# Designing a minibinder for a Sphingomonas DUF6894 protein

The target was a DUF6894 domain-containing protein from Sphingomonas sp. Leaf357.

Target sequence: MPRYFFNIHNDTLTQDYEGREFASLDAAREYAISETRILAAESVRELGHLILDHRIDILTTGHERVATIRFGDVIKIKPHEIGRKS

Starting binder: MSKEEFKRVVERLERNMEELGSEEGAKILRRLAENLDEFSAEELRRIIEELREEFEKYKGVADKLGTLLLVLNKLQKTVNYLEERIKEMQ

Here is the predicted structure of the unmutated complex.
């Protein structure tokens, strides 16, 4: 199974030196989406902010970045509902 | 990162270590948060090493619980703050 590495780019650079095996890039991406949501929720709890350009990068063993999951990609913000159109 | 924000990060990492079963990691983090201004540079370096060792012991559990990257990230924030503090003590 391919091994992927998940580097975190938020308030700090965190490099994943061990990585984890997944059956496919799609499986690795699903894992990263779940972890990104957890990190985003924690950012709100710890620091009271959410920075939409923070991200997890998915890399291969050859250090090639094959995907990027941004906080803004996996968080839906619904505006205050005063009057709905549609 | 402010000292208040750092103590918040450390307090939450302590809870993560407790959830993993790392009693030693949790004790180290509590001691760090309560006594931050009282440690020497050498003591802070030792704390960094001990925290990394505890993470290595429990990262399999963190992975199984789905918090591996969260815990790794908090550990990195903690280490970075302590390394900066050590530099300021030079």

Every structure here was computed, and every verdict on binding comes from a prediction of the interface rather than a measurement.

## Helix 1 and the target's L47

The first step, E5R, was computed to be unfavorable. In the binder's helix 1, E5 had packed against the target's L47. Arginine kept that contact and added a salt bridge to the target's D11, but the binder's K77 lost its bridge to the target's E46, and its R12 stopped packing on E42. Those losses may have outweighed the new charge pair. The starting design remained the reference, the best design so far.

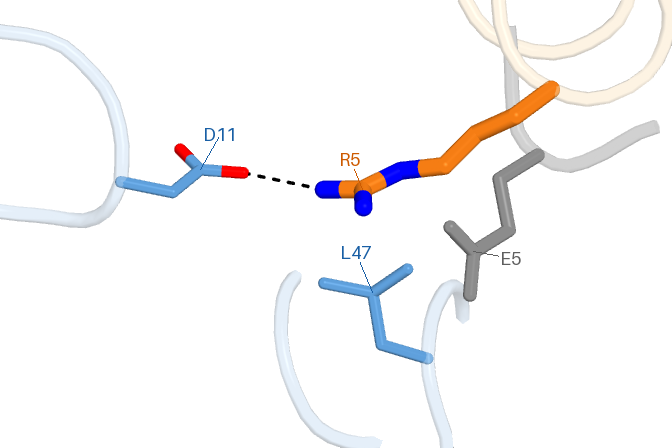
E5R beside the target's D11 and L47, with the old side chain gray, the new one orange and target residues blue. Dashes in these pictures mark polar contacts in a single prediction; the text follows the consensus of the predictions, so the two can differ.

## The face of helix 4

T67N/L72K was computed to be favorable and became the reference. Both sites lie in helix 4. Position 67 only grazed the target's E35 before and after, while position 72 traded leucine's packing on the target's T14 for a salt bridge to D16. The binder's N73 also gained a hydrogen bond to the backbone of the target's T12. Lysine plausibly suited this acidic loop, though the step did not separate the two mutations.

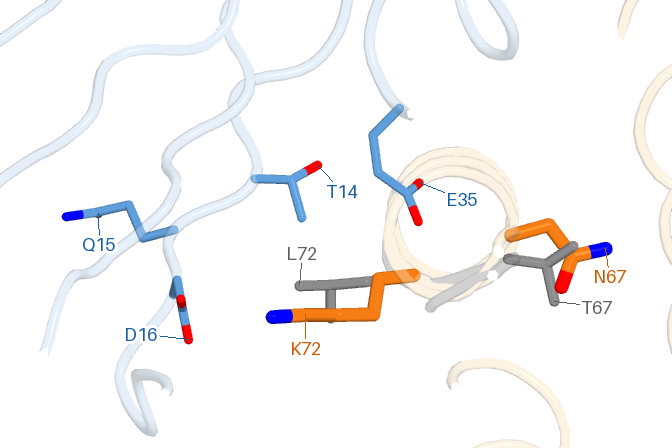
T67N/L72K with the target's T14, Q15, D16 and E35.

For D63L/L69I/L70K/K74R, the computed effect was strongly unfavorable. The binder could no longer be placed reliably, so its new contacts were unknown. D63, in helix 3, had paired with the target's R20. In helix 4, L69 had packed on the target's F6, Y31 and E35, L70 on I38, L39 and E42, and K74 had bridged to E42 and E46. Putting a charge against a hydrophobic patch at position 70 was one possible cause among several.

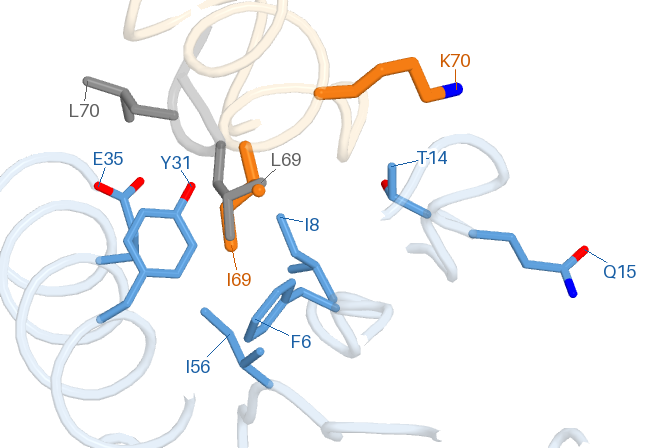
L69I/L70K with target residues including F6, I8, Y31 and I56.

K77M, further along helix 4, was computed to be favorable and was carried forward. Methionine gave up lysine's salt bridges to the target's D11 and E46 while still packing on T12. Elsewhere, the binder's M1 settled on the target's L47, R8 on E46, and K72 reached E18, although L69 lost contact with E35. Burying a charge costs it its surrounding water, so a neutral chain may have fitted here more cheaply.

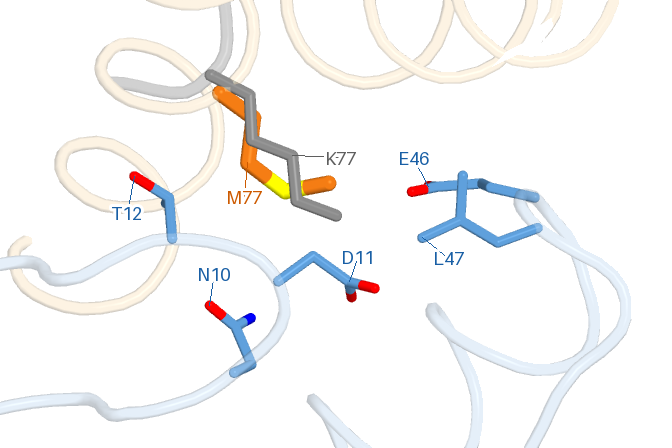
K77M among the target's N10, D11, T12, E46 and L47.

The computation found R8Q/L70W/K72F/N80F markedly unfavorable. Tryptophan at 70 reached the target's I8 and I56 and hydrogen-bonded to E35, but left I38. Polar contacts fell away: Q8 lacked arginine's hydrogen bond to the backbone of the target's E46, F72 could not bridge to D16 or E18, and F80 lost the hydrogen bond to T12. The binder's D63 also parted from the target's R20. The added aromatic surface apparently failed to compensate.

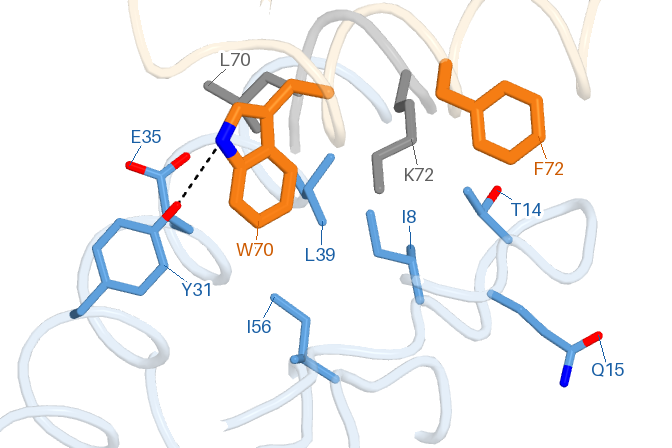
L70W/K72F with target residues including I8, T14, E35, L39 and I56.

R12F/K59M/L69H/L70P was also computed to be strongly unfavorable, and no dependable pose emerged. It replaced the residue packing on the target's E46 from helix 1, the lysine pairing with E18 from helix 3, and both leucines on the hydrophobic patch. Histidine is more polar than leucine and proline can disrupt a helix, but no single mutation could be blamed.

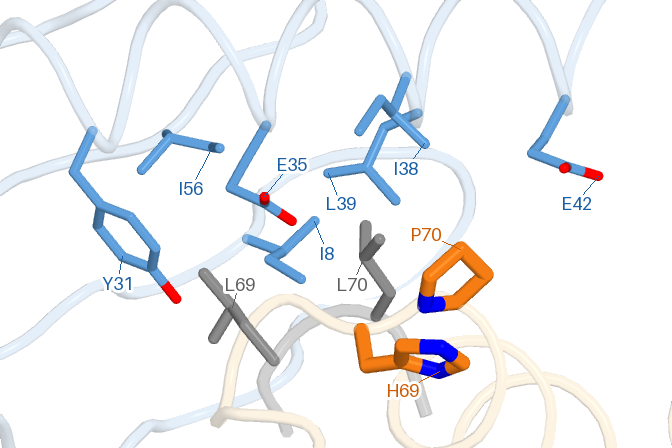
L69H/L70P with target residues including I8, Y31, I38 and L39.

## The amino terminus and the target's acidic helix

E5R/K64E came out as unfavorable in the computation. R5 kept the packing on the target's L47 and bridged to both D11 and E46, while position 64, in helix 3, made no lasting contact as either residue. However, the binder's M1 left L47 and its R8 left E46, suggesting that the new arginine competed with its neighbors.

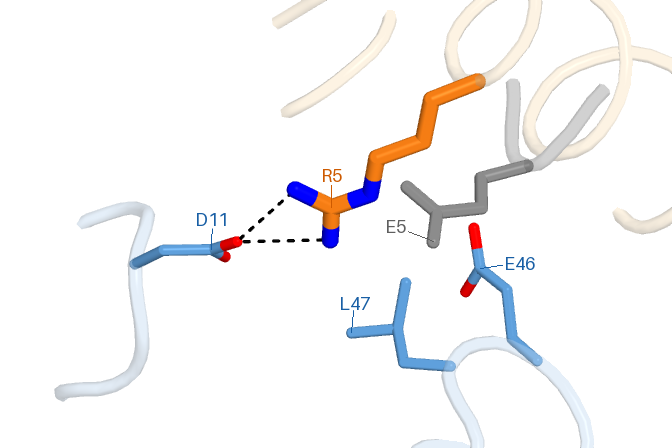
E5R with the target's D11, E46 and L47.

Tyrosine at the same position, E5Y, was computed to be highly unfavorable. It still packed on the target's L47, and added packing and a hydrogen bond with D11. Again the binder's M1 and R8 lost their packing, and K72 lost its bridge to the target's E18. Local gains may have come at the expense of the wider fit.

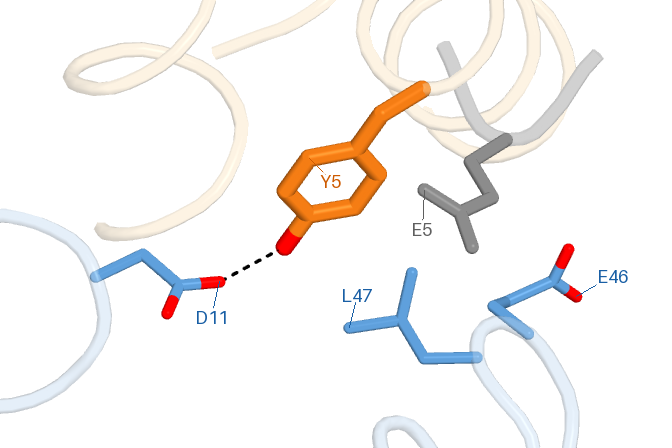
E5Y with the target's D11, E46 and L47.

A large unfavorable change was computed for M1F/E5K/R8D/K74R. F1 and D8 made no lasting target contact, and K5 only brushed the target's L47, leaving this end of the binder with little grip. Aspartate at 8 would also be expected to repel the target's E46. In helix 4, R74 kept lysine's bridges to E42 and E46 but no longer packed on E46.

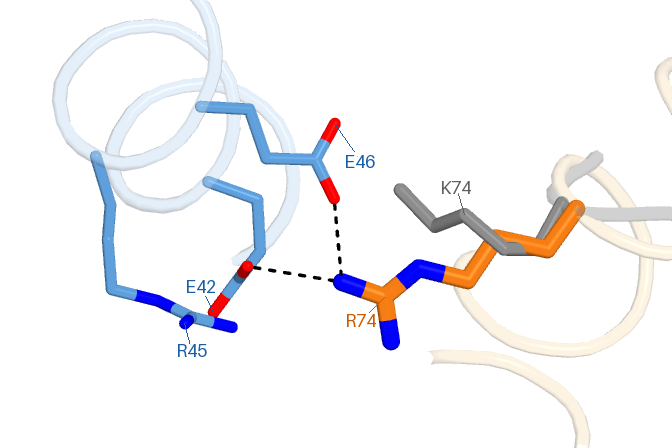
K74R with the target's E42, R45 and E46.

E5P/R12N/K74N/N80D was likewise computed to be very unfavorable. P5 lost the target's L47, and the short, neutral N74 lost the bridges to E42 and E46. N12 still packed on E46, and D80 retained the hydrogen bond to T12. The binder's R15 picked up a bridge to E46, which seemingly could not make up for the combined losses.

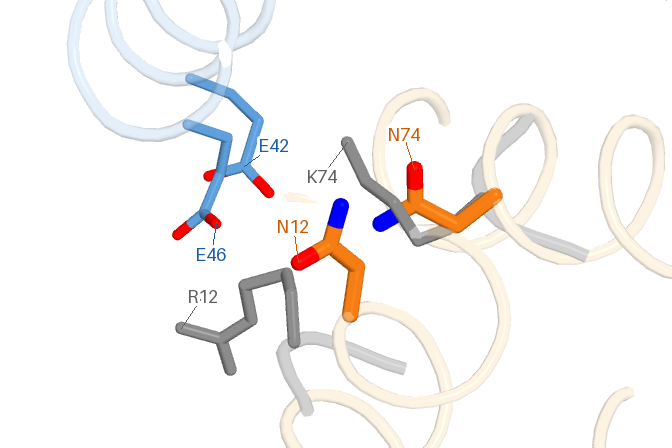
R12N/K74N with the target's E42 and E46.

## Around the edges of the contact surface

T78V, in helix 4, was computed to be strongly unfavorable. Neither threonine nor valine kept contact with the target. Other contacts shifted: the binder's L70 left the target's L39 for E42, and M1 and R8 lost their packing. The contacts did not explain why swapping a hydroxyl for a methyl group mattered so much.

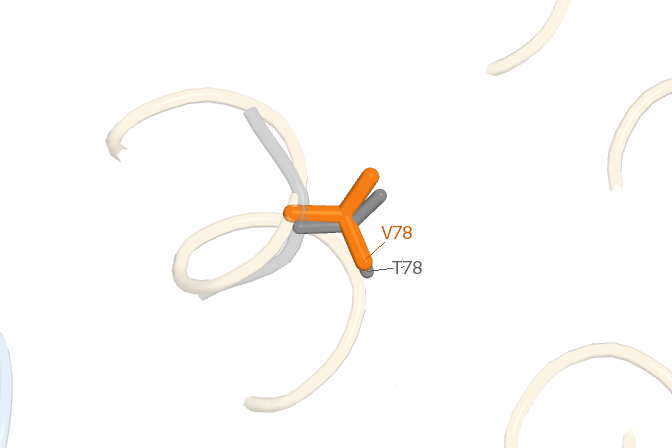
T78V, with no target residue close enough to draw.

With R8W/D63E/K74E/N80Q, the computed result was heavily unfavorable, and the binder's position became uncertain. All four original residues had made polar contacts: R8 with the backbone of the target's E46, D63 with R20, K74 with E42 and E46, and N80 with T12. Glutamate at 74 would be expected to repel its former partners, although its effect was not isolated.

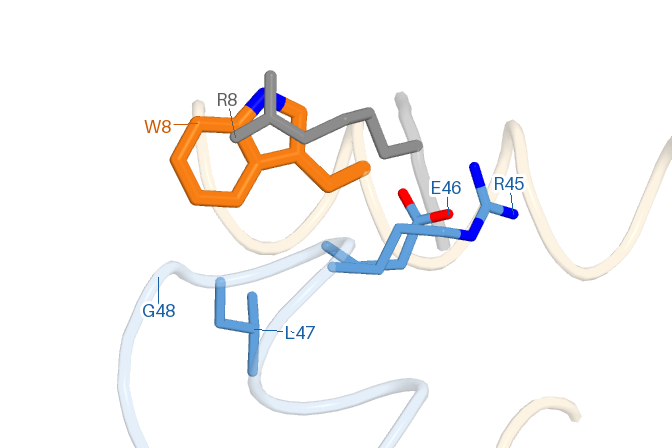
R8W with the target's R45, E46, L47 and G48.

E5R alone, now on the reference carrying M77, was again computed to be unfavorable. Arginine bridged to the target's D11 and kept the packing on L47, while the binder's M1 and R8 lost theirs. As in the starting design, the added bridge came with losses nearby.

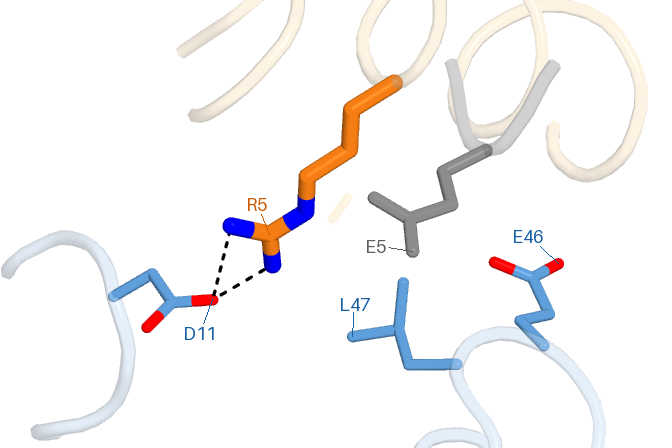
E5R with the target's D11, E46 and L47.

G66W, in the loop before helix 4, was computed to be sharply unfavorable. Glycine had lain close to the target's R20 and E35, and tryptophan only skimmed E35 and I38. Meanwhile, the binder's D63 lost its bridge to R20 and K72 its bridge to D16. The bulky ring may have crowded the interface or reshaped a turn that relied on glycine's flexibility.

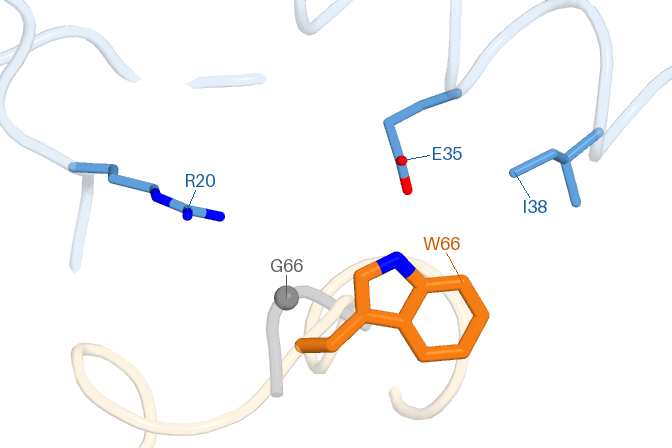
G66W with the target's R20, E35 and I38.

## Helix 4 between the target's N10 and E35

E5R/N16L/L29A/N73S was computed to be favorable and became the reference. R5 bridged to the target's D11 and E46 and packed on L47, as the binder's M1 and R8 again lost their contacts. Positions 16 and 29, in helices 1 and 2, had no lasting target contact before or after. Serine at 73 kept the hydrogen bond to the target's N10 but gave up I8 and T14, and the binder's L68 gained a backbone hydrogen bond to E35.

The smaller serine may have let helix 4 settle differently. Since E5R had been unfavorable alone, the gain probably depended on its companions, but none could be credited individually.

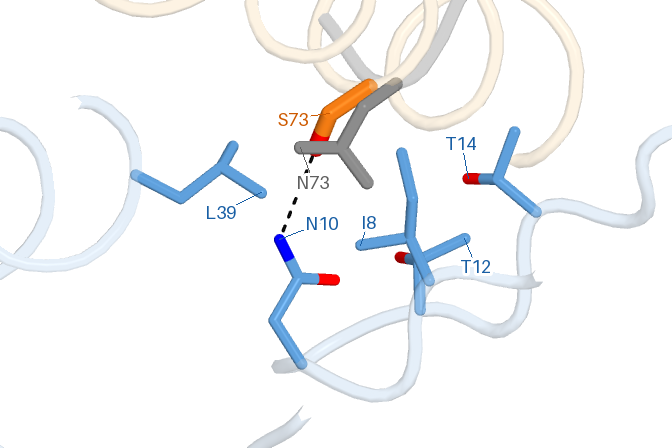
N73S with the target's I8, N10, T12, T14 and L39.

N67T, restoring the original threonine, was computed to be unfavorable, so asparagine stayed. N67 had only grazed the target's E35 and I38, and T67 made no lasting contact. The binder's L69 gained packing on I38 and L39, but D63 lost its bridge to R20 and L68 its backbone hydrogen bond to E35. Asparagine may have helped indirectly by shaping the start of helix 4.

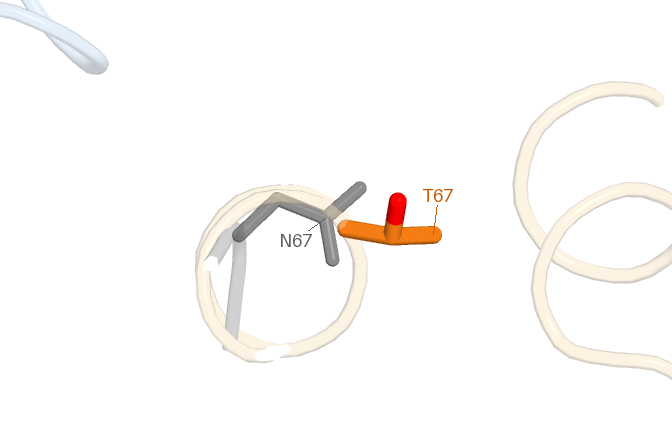
N67T, with the old binder laid onto the new pose and no target residue close enough to draw.

## What this target wants

The best design carried E5R/N16L/L29A/T67N/L72K/N73S/K77M. It was computed to be far more favorable than the start, with a confidently predicted interface.

Final binder: MSKERFKRVVERLERLMEELGSEEGAKIARRLAENLDEFSAEELRRIIEELREEFEKYKGVADKLGNLLLVKSKLQMTVNYLEERIKEMQ

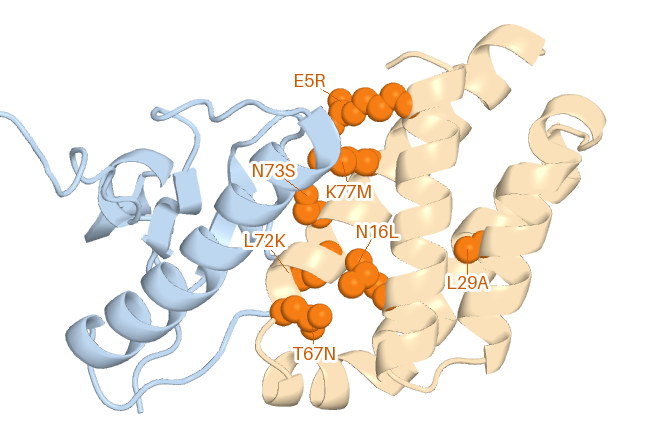
The final complex, with the target pale blue, the binder pale orange and side chains that differ from the start as orange spheres.

The predictions favored an interface centered on helix 4, with leucines at 69 and 70 covering the target's I8, I56, I38 and L39. Around them, the binder's charges complemented the target's: K74 met E42 and E46, K72 met D16, K59 met E18, R12 met E42, and D63 met R20. These positions were only changed in groups, so their individual importance remained uncertain.

Along the target's loop from N10 to T14, the predictions favored neutral side chains: methionine over lysine at 77, glutamine retained at 76, and a hydrogen-bonding residue at 73. They also preferred asparagine to threonine at 67. Arginine at 5 belonged to a favorable step only alongside N16L/L29A/N73S.

The predictions argued against tyrosine at 5, tryptophan at 66 and valine at 78, and against combinations that replaced the central leucines or removed the positive charge at 74. An added contact was a poor guide by itself, because it often came with losses elsewhere on the interface.